Side chains at the interface of a minibinder and an Smr domain-containing protein

The target, from an Smr domain-containing protein of flowering plants (Mesangiospermae), has this sequence: MSCIFDSLILLVGMLMERCTWQARQAYLIGNKALAKELSIKGQAYNSQMKAAHEKAREAIYRQRNPGSLQRGSDRLIDLHGLHVSEAIHILKVELGSLRGMARASGERMQVMVCVGTGHHTKGSRTARLPIAVEQFLLDEGLHYTQPQPGLLRVAVY

The starting design is a 63-residue minibinder: SEMERRIGALSLEEKMRLAKILHRRGQELKRQLRAAPTPSVHRKADYLFTAAKILLEQLKARD

A model of the two together, with the target as the first chain:
């Protein structure tokens, strides 16, 4: 599953870039109708690329977190290396599900969240993830501890 | 078309491998077009992006 979505992303990106280039060439020679047609095609490819990225993100999460929706007290949500927006989306879904189960069962649940250490490199987005996840937890009013760098223990009930 | 037939005969694994090949080749052609946009390079690019479109459509139909 994840491999096919990676292939879709590559192909759609190629076609989108080609349409964008062709639209610019059509515009420069004064063919505004063709330029508009190619721009619309590029926007359609962009939408397909966004959808493929969302599917690929879900597949990566599923690969890293098999069985994450089973028992809650020792679950691990591994977010390291993900983009901030992807990680926050996954957290919202997973913590909402856990909260629902906790309230339905009356059990307190605890989950481990791996965010990584925020290693700083040029172009790396991993440096932002720990900060964003902690801010999200604070905004939601969720109690957590950090038993080791890059790993958060979140109480859910 | 003949291209559609040849690509359609590939297994899923072969199609995914082809997508990576087309992407790498596309980046090379993009550089060539920027450096020397000759008719020959344009024809190569047209052929390659036609193959990419066909492959995309076939992979989407499978999903």
């Amino acid at each position: 599953m994840s491999c096919i979505f990676d292939s879709l992303i590559l192909l759609v990106g190629m076609l989108m870039e080609r349409c964008t280039w062709q639209a610019r060439q059509a515009y420069l020679i004064g063919n505004k109708a063709l330029a508009k047609e190619l721009s619309i095609k590029g926007q359609a490819y962009n939408s397909q690329m966004k959808a493929a990225h969302e599917k690929a993100r879900e597949a990566i999460y599923r690969q890293r977190n098999p069985g994450s929706l089973q028992r809650g007290s020792d679950r691990l949500i591994d977010l390291h290396g993900l983009h901030v927006s992807e990680a926050i989306h996954i957290l919202k879904v997973e913590l909402g599900s856990l909260r629902g189960m906790a309230r339905a069962s009356g059990e307190r649940m605890q989950v481990m969240v791996c965010v990584g250490t925020g290693h700083h490199t040029k172009g790396s987005r991993t440096a932002r993830l720990p900060i964003a996840v902690e801010q999200f937890l604070l905004d939601e009013g969720l109690h957590y501890t950090q038993p080791q760098p890059g790993l958060l223990r979140v109480a859910v009930y | 078309s003949e291209m559609e037939r040849r690509i359609g005969a590939l297994s899923l694994e072969e199609k995914m491998r082809l997508a990576k090949i087309l992407h790498r080749r596309g980046q090379e052609l993009k550089r060539q077009l920027r450096a020397a946009p000759t008719p020959s390079v344009h024809r190569k690019a047209d052929y390659l992006f036609t193959a990419a479109k066909i492959l995309l459509e076939q992979l989407k139909a499978r999903d």

The site is mostly helical. It runs along a hydrophobic stripe of target residues, including Ile4, Leu8, Leu10, Leu11, Val12, Met14 and Leu15, to Glu17, Arg18 and Trp21, with Lys41 and Gln48 alongside. The binder faces it with its second and third helices, and every mutation is in the binder. All structures and binding effects here come from computation rather than measurement.

What happens with Lys20→Glu, which reverses a helix 2 charge that only grazes target Leu10? The mutant is predicted to bind far worse, and it cannot be placed reliably on the target. So slight a contact does not explain this, though the change in charge may matter.

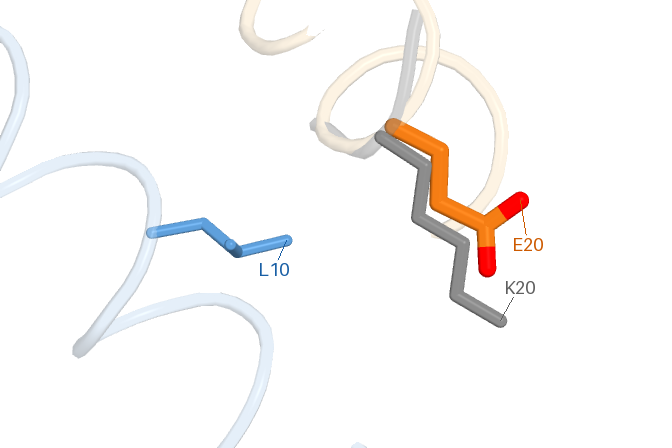
Lys20→Glu overlaid on the earlier pose near target Leu10, with the old side chain gray, the new one orange and target residues blue. Throughout, dashed lines are the polar contacts of just the one model drawn; only those that persist from model to model count as bonds in the text.

How does His23→Asn fare, where the helix 2 histidine rests against target Leu10 and Met14? It is predicted to strengthen binding, and the mutant becomes the best design so far. Asparagine touches the same residues, so the contacts leave the gain unexplained.

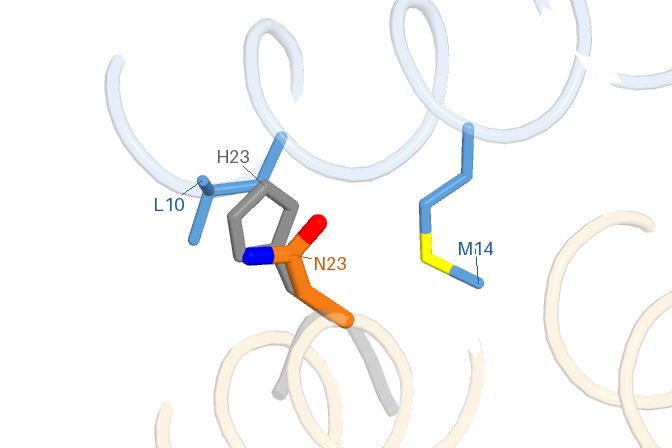
His23→Asn beside target Leu10 and Met14.

Does Asp63→Ala matter, when the binder's terminal aspartate has no lasting contact with the target? The mutation is predicted to be advantageous and is carried forward. Alanine lightly brushes target Ile4, Phe5 and Leu8, and a small nonpolar side chain may settle easily beside this hydrophobic patch.

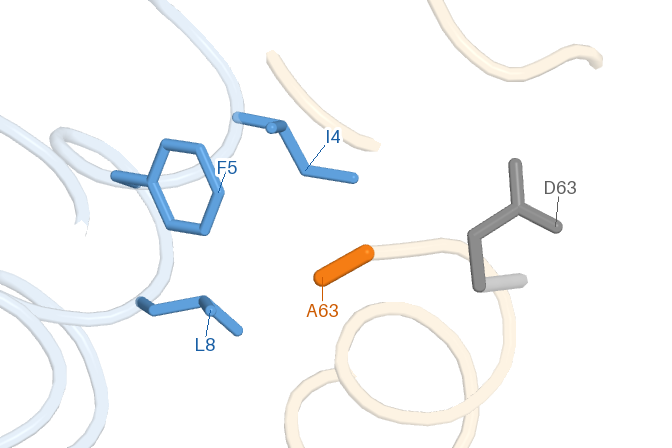
Asp63→Ala near target Ile4, Phe5 and Leu8.

What about Leu56→Phe, enlarging a helix 3 residue nestled among target Leu8, Leu11, Val12 and Leu15? This mutant underperforms badly in silico. Of those partners, phenylalanine keeps only Leu8, which suggests that this version of the binder shifts to accommodate the ring.

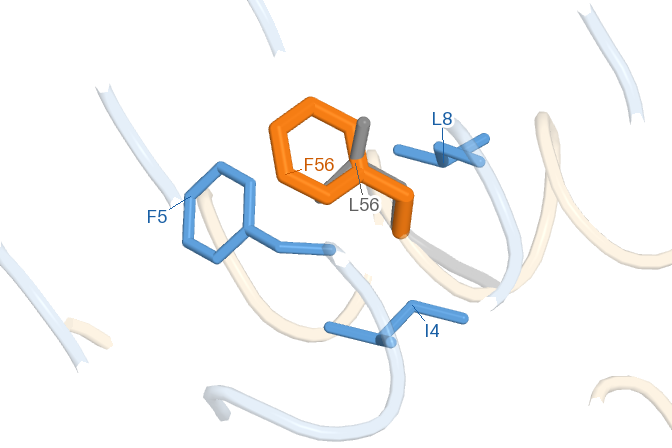
Leu56→Phe with target Ile4, Phe5 and Leu8, the old binder overlaid on the new pose.

What follows from Lys30→Met + Lys53→Glu, when the first lysine, in helix 2, forms a salt bridge with target Glu17 and the second, in helix 3, lies against target Leu15? The pair is predicted to boost binding, and both mutations join the best design so far. Met30 lies across target Glu17, Arg18 and Trp21, while Glu53 keeps the Leu15 contact and pairs with target Lys41. Elsewhere, binder Arg34 takes over the bridge to Glu17, binder Leu33 meets target Trp21, and binder Ala52 meets target Met14. Both added packing and charge pairing could help, but neither mutation can be credited alone.

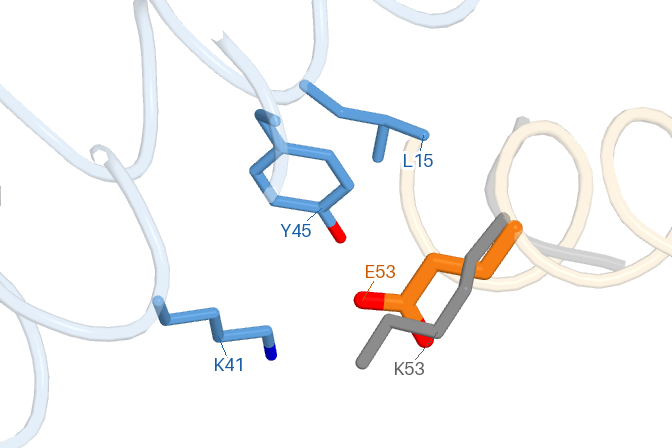
Lys53→Glu with target Leu15, Lys41 and Tyr45.

Does Asn23→His + Arg62→Leu change anything, with Asn23 now touching target Leu10 and Arg62, in helix 3, skimming target Ile4? Predicted binding is about the same, and the pair is not kept. Histidine adds target Met14, while leucine remains marginal. The earlier advantage of asparagine is not apparent in this combination.

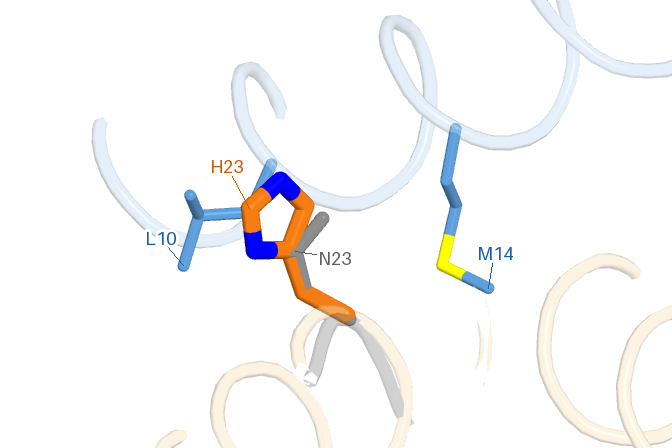
Asn23→His beside target Leu10 and Met14.

What comes of Leu56→Glu + Leu59→Ala in helix 3, where Leu56 covers target Leu11, Val12 and Leu15 and Leu59 meets target Ile4? The pair is predicted to be severely damaging, and no reliable bound arrangement emerges. Burying a charge among hydrophobic residues is probably costly, as is trimming a leucine, though the effects are mixed here.

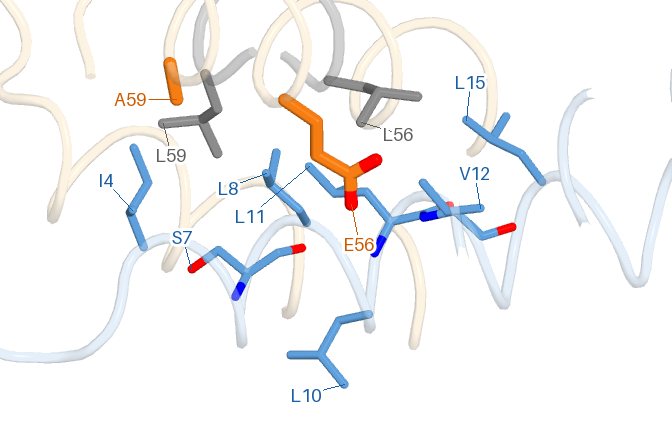
Leu56→Glu + Leu59→Ala overlaid on the earlier pose, facing target Ile4, Leu8, Leu11, Val12 and Leu15.

And Leu59→Ala alone, shortening the side chain against target Ile4? It is predicted to weaken binding greatly. Alanine touches target Leu8 instead, and binder Met16 picks up target Cys3. Leucine's reach toward Ile4 seems important, since shortening it is costly even without a charge at position 56.

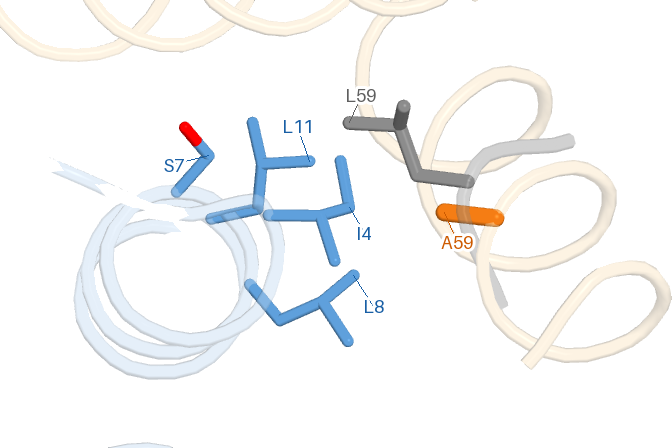
Leu59→Ala with target Ile4, Ser7, Leu8 and Leu11.

How does the binder take Lys60→Asn, where the helix 3 lysine hydrogen-bonds to target Gln48? The mutation is predicted to be tolerated, without a gain, and is left behind. Asparagine only grazes target Leu8 and Gln48, so that hydrogen bond probably contributes little.

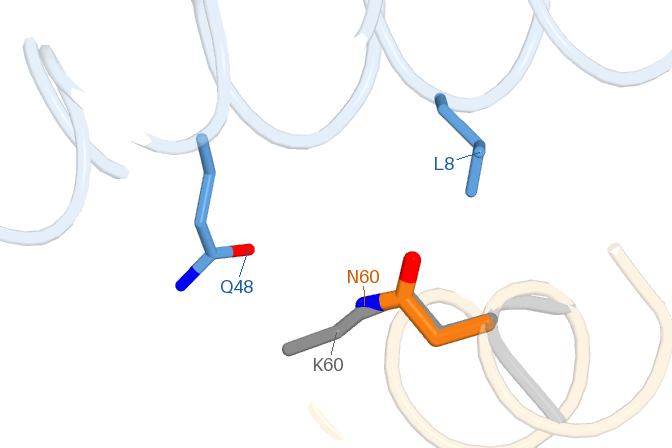
Lys60→Asn near target Leu8 and Gln48.

What does Asn23→His + Arg34→Tyr do in helix 2, replacing a neighbor of target Leu10 and the salt-bridge partner of target Glu17? The mutant performs about as well in silico as the best design so far, which stands. Histidine again adds target Met14. Tyrosine hydrogen-bonds to Glu17 and leans on target Trp21, perhaps compensating for the lost bridge.

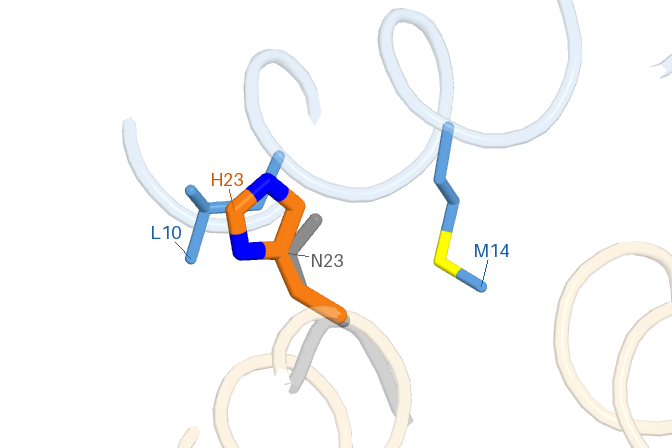
Asn23→His with target Leu10 and Met14.

How about Met16→Lys + Leu48→Val, where Met16 in helix 2 contacts target Ile4 and Leu48 in helix 3 just reaches target Met14? The pair is predicted to be neutral and is not adopted. Lysine keeps the Ile4 contact, probably through its hydrocarbon stem, and hydrogen-bonds to the backbone of target Ser2. Valine stays peripheral.

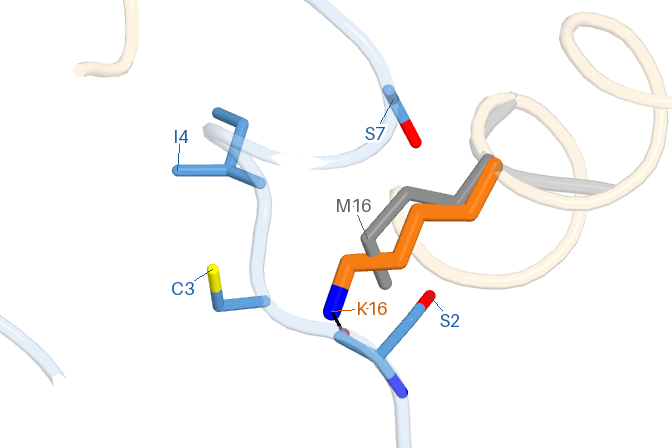
Met16→Lys near target Ser2, Cys3, Ile4 and Ser7.

What results from Leu12→Tyr + Ala52→Arg, with Leu12 in helix 2 against target Ile4 and Ala52 in helix 3 against target Met14 and Leu15? Together they are predicted to diminish binding sharply. Tyrosine hardly reaches Ile4. Arginine contacts target Leu11, Met14 and Leu15 and hydrogen-bonds to the backbone of target Leu10 and Leu11, but binder Ala19, Leu22 and Leu56 all lose packing. A long, charged side chain may pry the core apart, although tyrosine could share the blame.

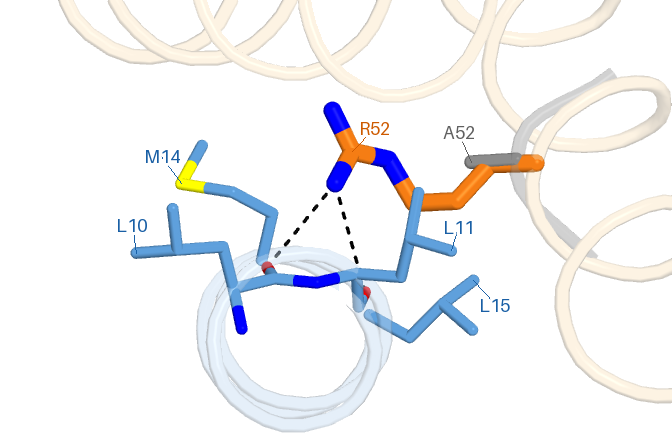
Ala52→Arg among target Leu10, Leu11, Met14 and Leu15.

What if Ala63→Glu puts an acidic side chain back at the terminus, where alanine now sits against target Ile4 and Phe5? Binding is predicted to hold steady, and alanine stays. Glutamate retains Phe5 and forms a salt bridge with target Lys55, which may offset losing Ile4.

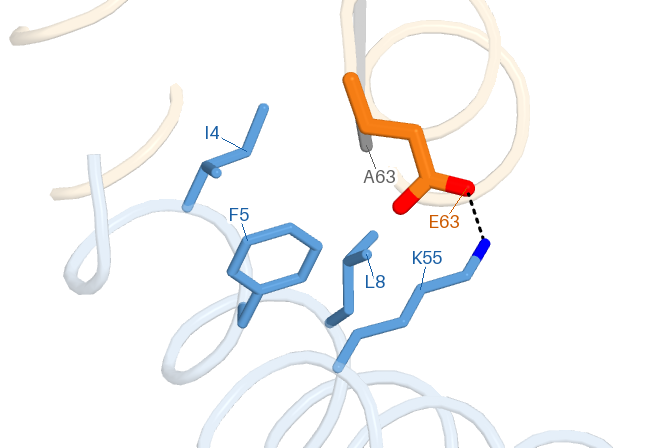
Ala63→Glu with target Ile4, Phe5, Leu8 and Lys55.

What is the effect of Leu33→Gln, at a helix 2 position resting on target Trp21? It is predicted to be tolerated but is not kept. Glutamine preserves that contact and hydrogen-bonds to target Arg18, while binder Arg34 also reaches Trp21. This end of the site appears to accept a polar side chain.

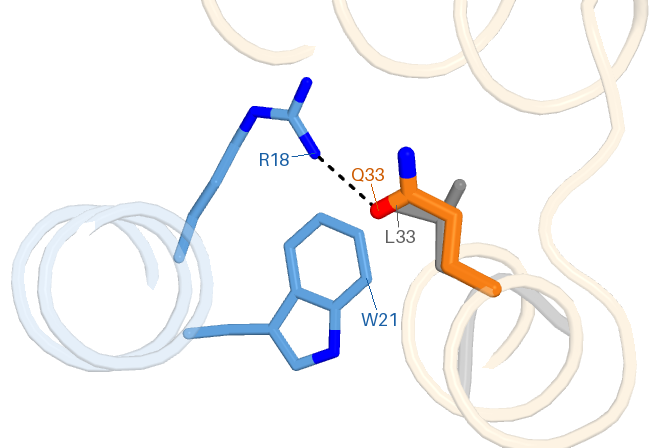
Leu33→Gln beside target Arg18 and Trp21.

Does Asn23→Asp make a difference, adding a charge next to target Leu10? The prediction is essentially unchanged, so asparagine remains. Aspartate has nearly the same shape and makes the same contact, perhaps leaving its charge exposed to water.

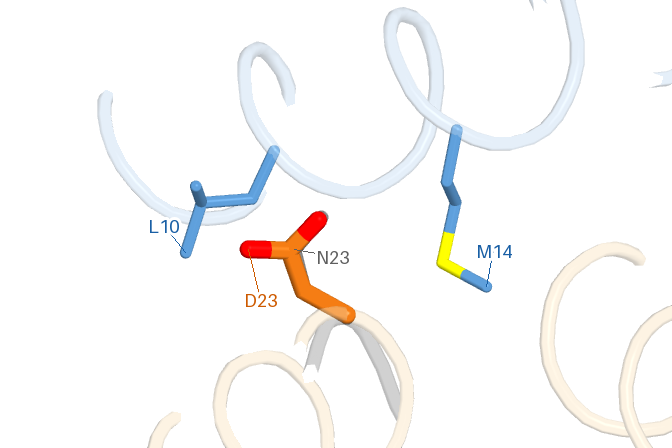
Asn23→Asp near target Leu10 and Met14.

How does Leu56→Phe + Arg62→Leu fare, with Leu56 on target Leu11, Val12 and Leu15 and Arg62 at the fringe of target Ile4? The mutant is predicted to bind about as well as the best design so far and does not replace it. This time phenylalanine keeps leucine's partners and adds target Leu8 and Gln48, though binder Phe49 and Ala52 lose target Leu15. Leu62 stays marginal. Either it or the mutations adopted at positions 30 and 53 may help the ring fit.

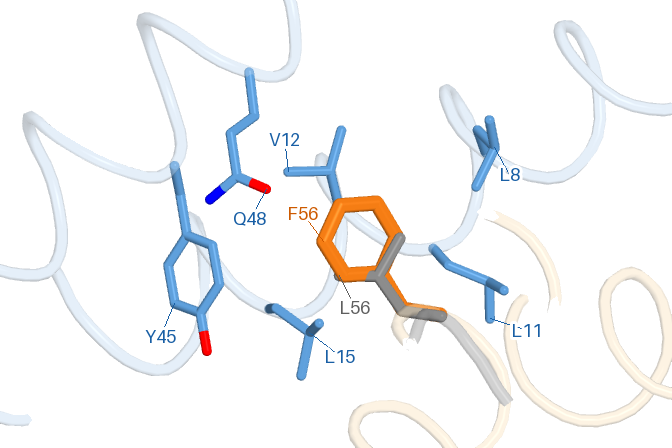
Leu56→Phe among target Leu8, Leu11, Val12, Leu15, Tyr45 and Gln48.

What does Asn23→His do by itself, at the contact with target Leu10? It is predicted to be neutral and is set aside. Histidine touches target Leu10 and Met14 as it did originally, so asparagine's earlier advantage seems to depend on the rest of the binder.

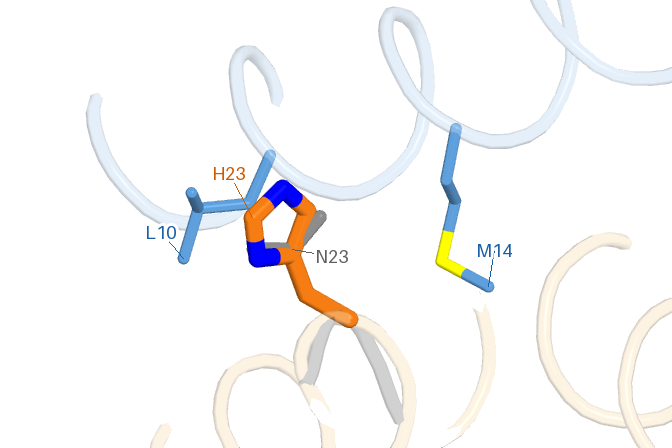
Asn23→His next to target Leu10 and Met14.

What about His42→Gln + Leu56→Phe, changing helix 3 where histidine meets target Trp21 and leucine meets target Leu11, Val12 and Leu15? The pair is predicted to be tolerated, with no gain to carry forward. Gln42 makes no lasting contact, while Phe56 again adds target Leu8 and Gln48 as its neighbors lose Leu15. The ring therefore does not need Leu62, and Met30 and Glu53 may be what steadies the binder around it.

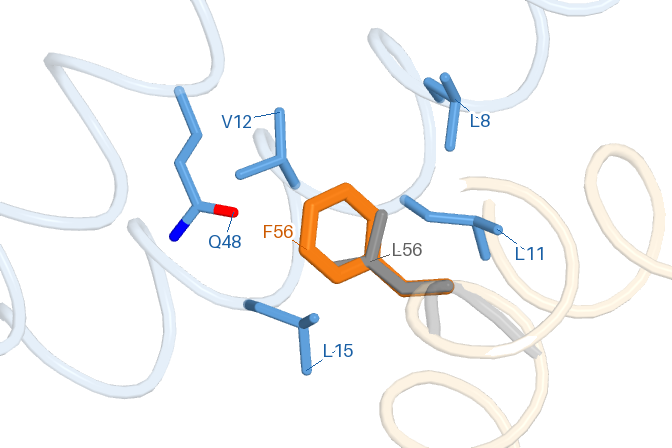
Leu56→Phe with target Leu8, Leu11, Val12, Leu15 and Gln48, the old binder overlaid on the new pose.

What happens when Asn23→Ser shortens the side chain against target Leu10? Predicted binding stays level, and asparagine is retained. Serine still reaches Leu10, suggesting that this contact asks little of side-chain size.

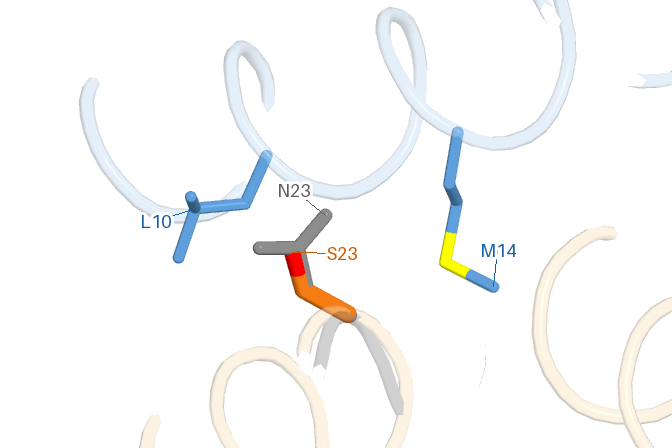
Asn23→Ser with target Leu10 and Met14, the old binder overlaid on the new pose.

The best design overall carries His23→Asn + Lys30→Met + Lys53→Glu + Asp63→Ala. It is predicted to bind far better than the start, and its interface is modelled with confidence. Its sequence is: SEMERRIGALSLEEKMRLAKILNRRGQELMRQLRAAPTPSVHRKADYLFTAAEILLEQLKARA

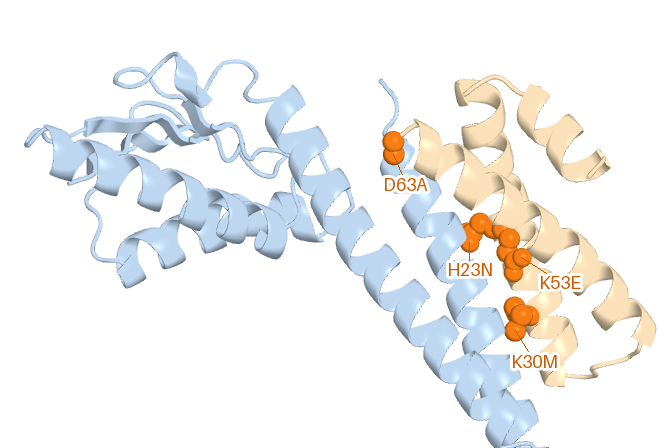
The whole final complex, with the target pale blue, the binder pale orange and side chains that differ from the start as orange spheres.

The predictions favor a binder that covers the target's hydrophobic stripe with nonpolar side chains, supplied here by Leu12, Met16, Ala19, Leu22, Phe49, Ala52, Leu55, Leu56 and Leu59. Position 59 does much better with leucine than alanine against target Ile4. Leucine is also the dependable choice at 56, where phenylalanine suits only some backgrounds, and position 52 is probably best kept small.

Around that core, the predictions favor binder Met30 against target Glu17, Arg18 and Trp21 together with binder Glu53 opposite target Lys41. Binder Arg34 and Asp46 complement the charges of target Glu17 and Arg18. Binder positions 16, 23, 33, 34, 42, 48, 60, 62 and 63 accept the alternatives tried in the final background, where new hydrogen bonds or salt bridges bring no predicted gain. The changes to avoid are glutamate at 20, alanine at 59 and, judging from paired mutations only, charged side chains at 52 or 56.